Mutating a nanobody against the endodeoxyribonuclease RusA

The target is RusA from Micrococcales: MKVDFLIPQAMILTSNQRLNPHVKAKKTKALRQLAESESRGLRGPTPCRVIAWLGFQDRRRRDAPNWWPTIKALIDGMVDAGVWEDDNSTIIQGPDHRILDYRCQKGHVYVSIEIGPPEPARSSFLEHAKS

The starting nanobody, numbered sequentially along its chain, is: QVQLVESGGGLVQAGGSLRLSCTASGYSFPINIMAWYRQAPGKERELVAAIGLRGSPEYADSVKGRFTISRDNTKNTVSLQMDSLKPEDTAVYYCNALDGEEEGYKVDQFWGQGTQVTVSS

A model of the two together, with the target as the first chain:
């Protein structure tokens, strides 16, 4: 299951930014509302694994976890929509931040939130084989 | 194999309205993101509006409150209602469709041929 967003650069939050708290709160709210609206009626598996795929306008080296404030706001919006009861680590593995093989148009970031089954442990394999 | 077919461009006076439409053919289920871009002579192509699968819109600041994007998922059609048009809205408008693989790192992208919008003062 995937939920995709094309986000204007002006709405992007990164951990490296120094923003006025009011501006940061406004962007956070906007991202959260976007994700809530786009996730309406979706229900993710619990537990699950989440991968946040990021597509940038070029292929310069980037530290993908720097975009986690944007991803967090989107996930919070998905929680608001009822995709999950909560975003805690007992329900959601991740999010892992990864780079898409895609070049976005200038001035935007493409974000794809992939939701899949949790990564199995060795004991999980044995339990599955007994059922 | 996806083709985007655009319609609705033309010449209009400032303050007037146009409605652009774009239909994706060769695709049997709703496309994740549909969008309108525009390119004026001597400028880079810019996003005008995008709409997600669930109908969530995003707009460029320059068109907020004047333009409305909408979609019909049963036909894979995206429309752009453009009201209160200004001469600076003059451009070629392009339909764009983005769809990601269910699992993976690839995104399929498709472009229309473009339709001219000209706003006279």

All structures and binding changes here are computed predictions, not laboratory measurements.

Q: What happens when the starting nanobody, our first parent, takes G52R, L98I, G104D and Y105T?

A: It is predicted to bind worse. In the parent, L98 rests against target Y102 and Y110, while Y105 lies on target W53 and pairs backbones with target D101. The variant cannot be placed reliably, so its contacts offer no explanation.

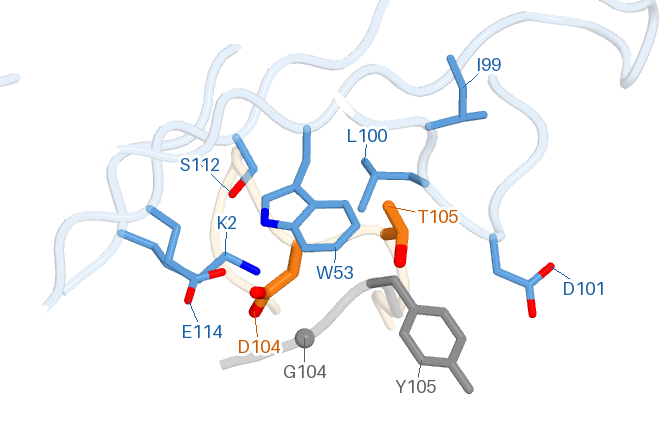
Y105T and G104D are overlaid on the parent's pose near target W53 and D101, with old side chains gray, new ones orange and target residues blue. Each close-up shows one of several predicted models, with close polar atoms joined by dashes; some don't hold up in repeat predictions, and the text doesn't count them.

Q: What does G104S do alone?

A: Computed binding goes up sharply, and this becomes the parent. The serine only grazes target W53 and L100, but neighbouring binder E103 gains a backbone hydrogen bond to target E114. Serine is less flexible than glycine and may steady this loop, CDR3.

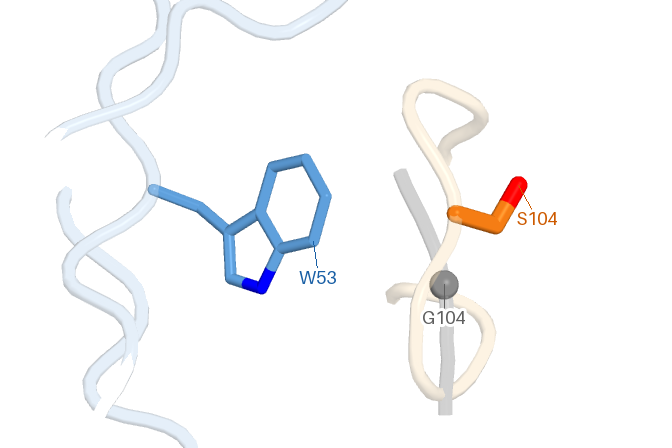
G104S is shown beside target W53.

Q: How about two tyrosines, R54Y and E102Y?

A: The variant is predicted to bind far worse. In the parent, R54 of CDR2 lies against target E38 and L42, and E102 sits near the like charge of target E114. No dependable pose emerges, leaving the cause open.

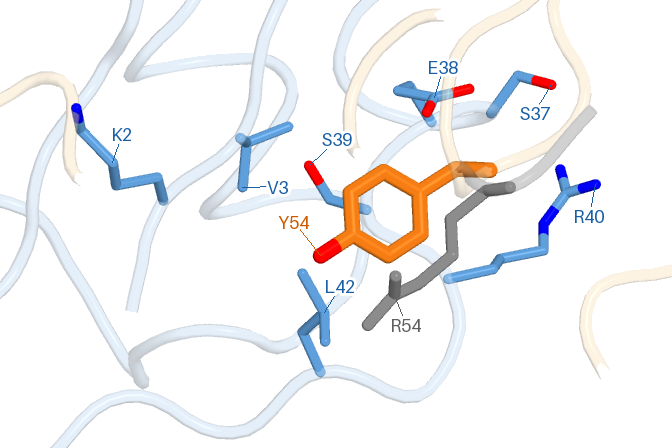
R54Y is overlaid on the parent's pose near target E38 and L42.

Q: And if E102Y is paired with G100H?

A: Computed binding goes up, and both mutations are kept. H100 retains the backbone hydrogen bond to target K2, adds hydrogen bonds to target K2 and S112, and nestles against target W53, L100 and Y110. Binder Y102 lies along target M1, K2 and E114, bonding to the M1 backbone. Filling space and easing charge repulsion may both help.

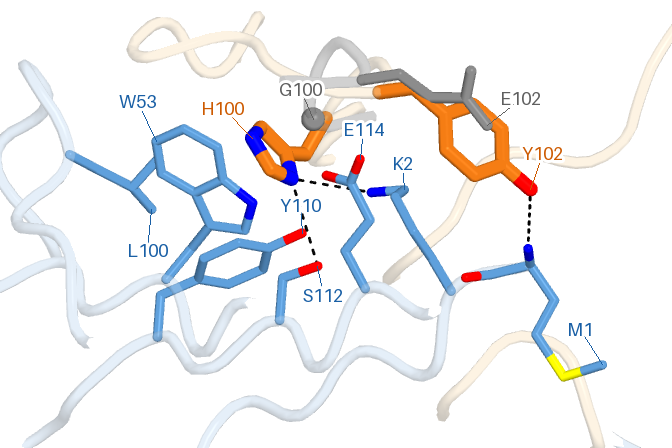
G100H and E102Y are shown with target M1, K2, W53, Y110 and E114.

Q: What follows from R54N with Y102F?

A: Predicted binding stays about the same, so the parent stands. N54 still holds target E38 but no longer reaches target L42. F102 loses target M1 while staying against target K2 and E114, which suggests the tyrosine hydroxyl is dispensable.

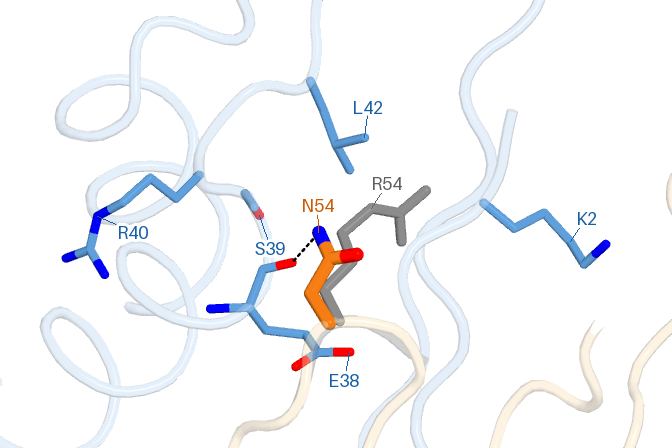
R54N is shown near target E38 and L42.

Q: Suppose the only mutation is Y102L?

A: Computed binding hardly moves, and the parent stays. Leucine also gives up target M1 and covers target K2 and E114, so an aromatic ring seems unnecessary here.

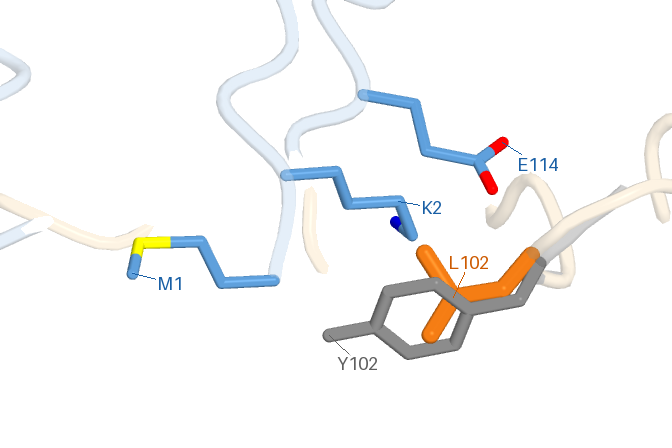
Y102L is shown with target M1, K2 and E114.

Q: Where do R54I, S56L, S104T and Y105L take us?

A: Computed binding goes down steeply, with no trustworthy pose. The parent's S56 hydrogen bonds to target S37 and E38, which a leucine side chain cannot do. That is a plausible cost, but any of the four mutations could contribute.

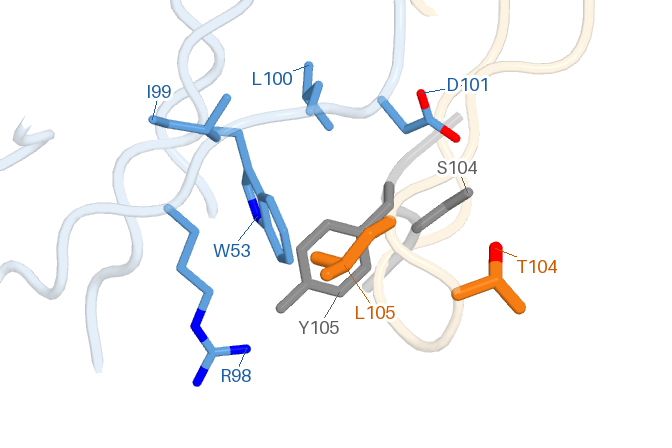
Y105L and S104T are shown near target W53, R98 and L100.

Q: What about N32V, G55P, Y102N and S104G?

A: This variant is predicted to bind much worse, and its pose shifts. V32, in CDR1, loses the hydrogen bond to target D4, and N102 lets go of target M1 and K2. Binder position 55 moves from the edge of target E38 onto target D4, F5 and L6. Undoing the helpful serine at 104 probably adds to the loss.

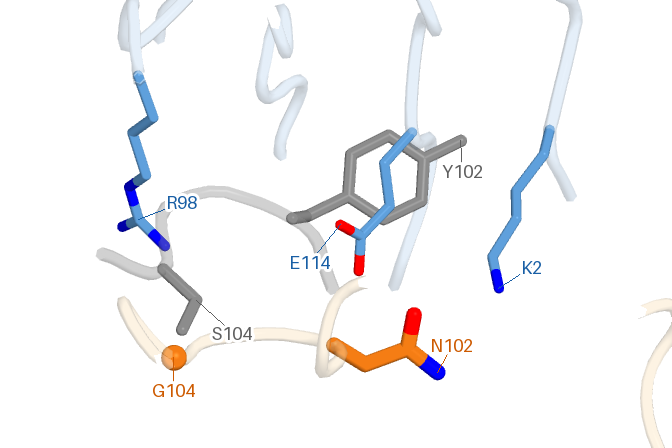
Y102N and S104G are shown near target K2, R98 and E114, with the parent overlaid on the variant's pose.

Q: How does the parent respond to G52N, L53G, H100K and S104G?

A: Its computed binding drops a long way, and the pose is uncertain. Lysine replaces the ring that sits against target W53, L100 and Y110, and could bring positive charge near target K2. With S104 also gone and CDR2 altered, the causes cannot be separated.

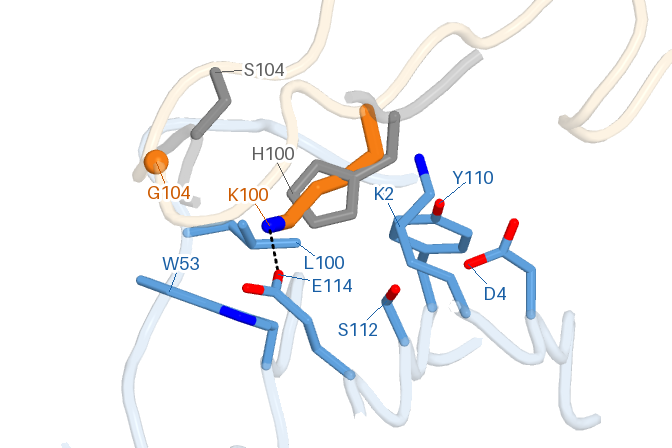
H100K and S104G are shown with target K2, W53, L100 and Y110.

Q: What would you expect of P57T, L98F, S104A and Q109H?

A: Together they are predicted to make binding far worse. In the parent, L98 touches target Y102 and Y110, Q109 hydrogen bonds to target Y102, and P57 has no lasting contact. Phenylalanine might crowd those tyrosines, but there is no reliable pose to check this against.

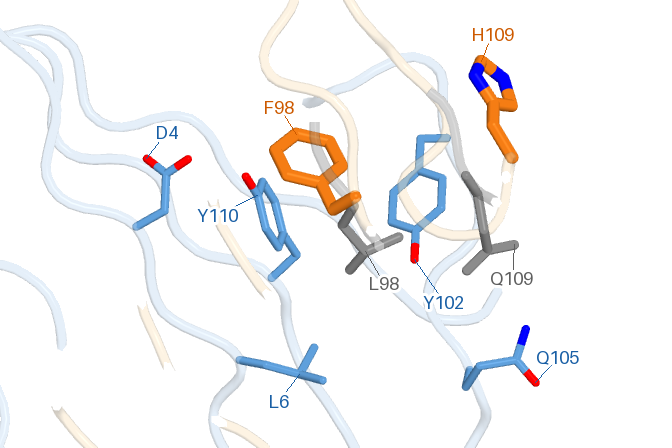
L98F and Q109H are overlaid on the parent's pose near target Y102, Q105 and Y110.

Q: What does S56R do by itself?

A: Computed binding goes down. Arginine leans on target L34 and S37 and keeps a backbone hydrogen bond to target E38, but serine's side-chain bonds to target S37 and E38 vanish. A small hydroxyl seems to suit this helix end better than a long, charged chain.

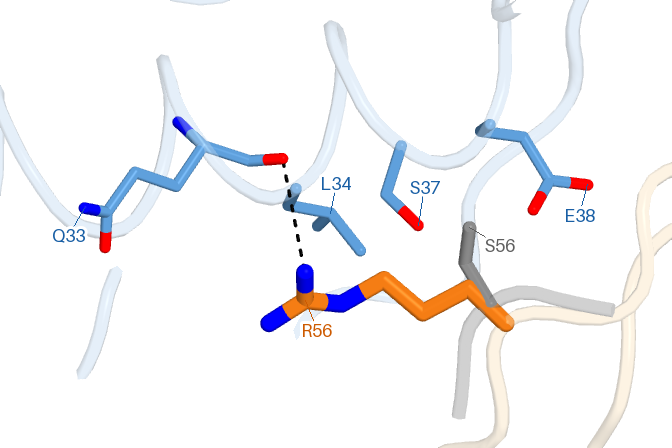
S56R is shown beside target L34, S37 and E38.

Q: What comes of R54Y, Y102E, E103G and Y105T?

A: Computed binding is essentially unchanged, and the parent remains. Y54 and E102 keep their predecessors' contacts, G103 keeps the backbone bond to target E114, and T105 still touches target W53 and pairs with target D101. Binder D99 gains a salt bridge to target K2 while binder E44 loses one to target K106, so gains and losses may cancel.

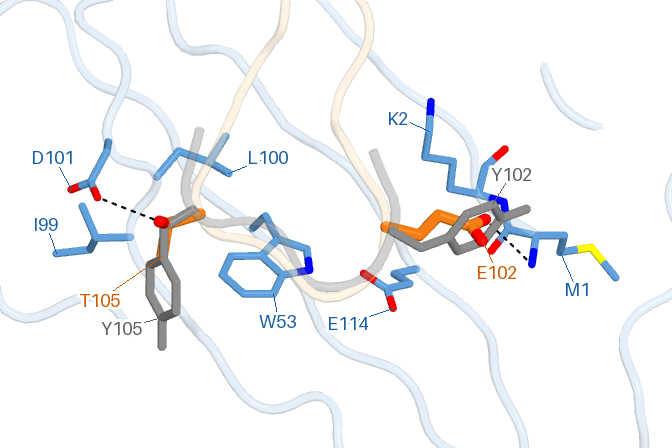
Y105T and Y102E are shown with target M1, K2, W53, D101 and E114.

Q: And S56N together with E103F?

A: The pair is predicted to bind worse. N56 still hydrogen bonds to target S37 and E38, but loses the bonds involving either backbone, a plausible reason for the drop. F103 adds packing against target R49, I51 and E114, so a larger footprint for one residue need not improve the whole design.

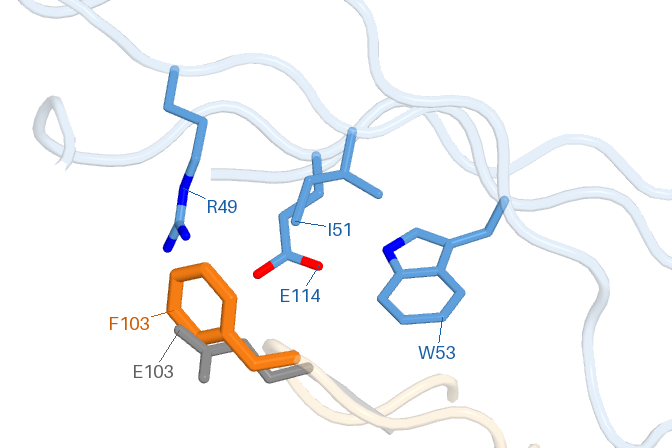
E103F is shown near target R49, I51 and E114.

Q: How do N32R, L53M, E103G and Q109E fare?

A: The variant is predicted to bind better and becomes the parent. R32 turns a hydrogen bond with target D4 into a salt bridge, despite lying near target K2. G103 removes a negative charge beside target E114, M53 keeps the backbone bond to target E38, and E109 adds packing to its hydrogen bond with target Y102. Better charge matching may explain the gain, though no mutation is isolated.

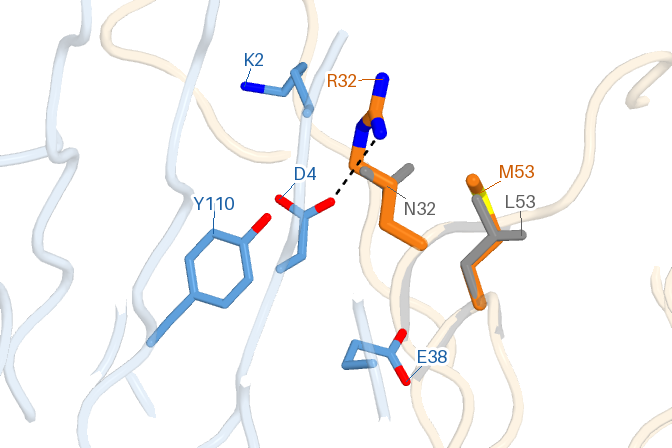
N32R and L53M are shown with target K2, D4 and E38.

Q: What if we make R32Y, G52I, S56G and Y105L?

A: Computed binding goes down heavily. Y32 forfeits the salt bridge to target D4, G56 loses the hydrogen bonds to target S37 and E38, and L105 no longer reaches target R98. New packing by I52 against target F5 and E38 apparently cannot compensate.

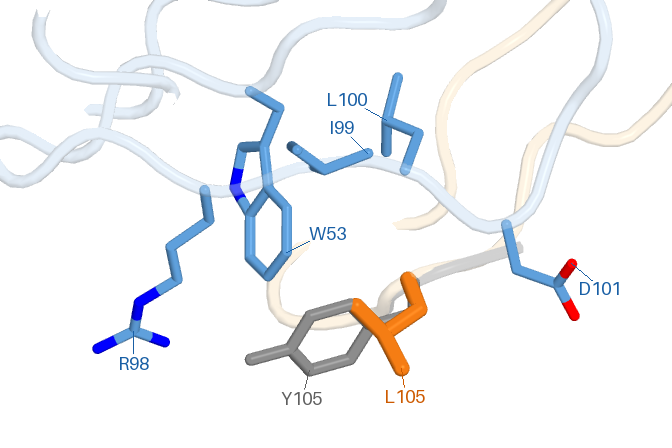
Y105L is shown beside target W53, R98 and D101.

Q: What is the effect of G103P?

A: It is predicted to bind far worse. The backbone hydrogen bond to target E114 disappears, and binder H100 and Y102 lose packing against target K2. Proline lacks an amide hydrogen and restricts the backbone, either of which could unsettle the loop.

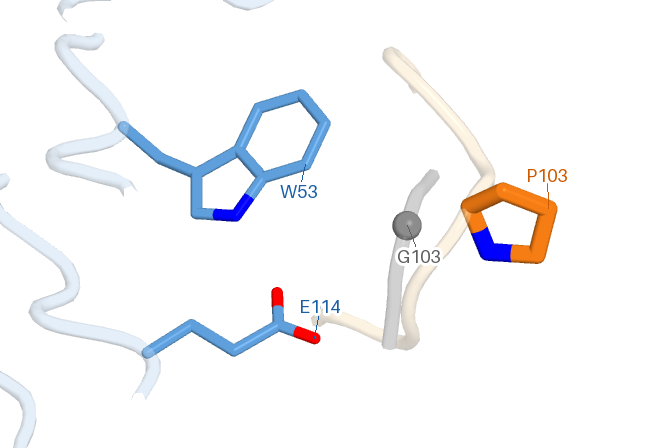
G103P is shown with target W53 and E114.

Q: How about P30N with R54Y?

A: Computed binding goes up, and both are kept. Binder position 30 makes no lasting contact before or after. Y54 preserves the contacts with target E38 and L42 and adds a hydrogen bond to the target K2 backbone, a possible source of the gain. R54Y also appears in a far worse variant and a neutral one, so its surroundings seem to matter.

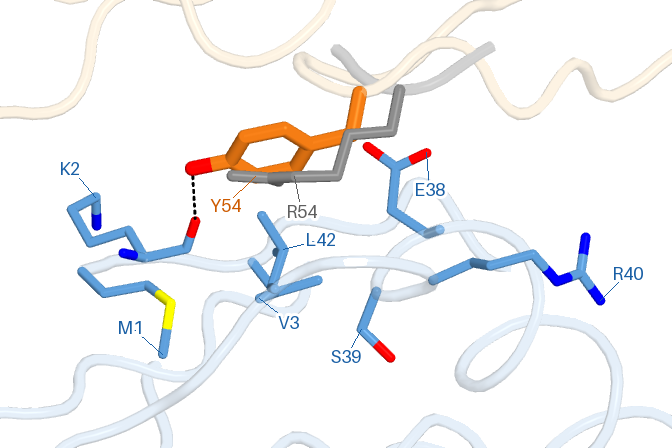
R54Y is shown with target K2, E38 and L42.

That variant is the best overall, predicted to bind far better than the start. It carries P30N, N32R, L53M, R54Y, G100H, E102Y, E103G, G104S and Q109E: QVQLVESGGGLVQAGGSLRLSCTASGYSFNIRIMAWYRQAPGKERELVAAIGMYGSPEYADSVKGRFTISRDNTKNTVSLQMDSLKPEDTAVYYCNALDHEYGSYKVDEFWGQGTQVTVSS

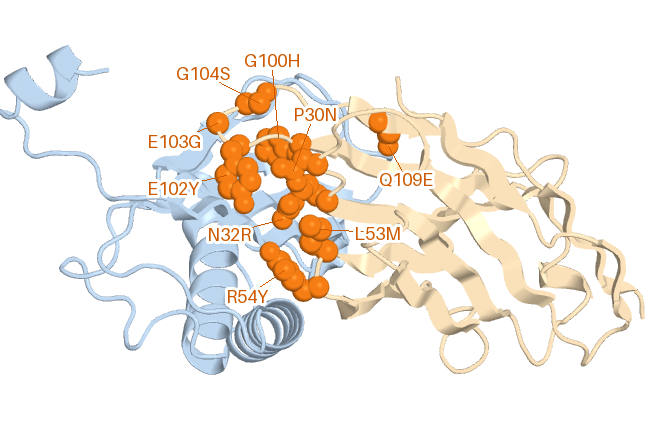
The final complex shows the target in pale blue and the nanobody in pale orange, with mutated side chains as orange spheres.

So what does RusA want from a binder? At the helix bearing target S37 and E38, the predictions favor a small hydrogen-bonding serine at binder 56, supported by backbone bonds from 53 to 55. Along the target's strands, they favor designs with arginine at 32 facing target D4 and histidine at 100 against target W53, L100 and Y110, with hydrophobic binder I33, L98 and V107 around target Y110.

Within CDR3, serine over glycine at 104 is the clearest single predicted gain, and 103 should keep its backbone bond to target E114. Binder 102 tolerates varied side chains, and 105 can be threonine in at least one setting. The predictions argue against proline at 103, against replacing S56, and against trading established hydrogen bonds for extra bulk.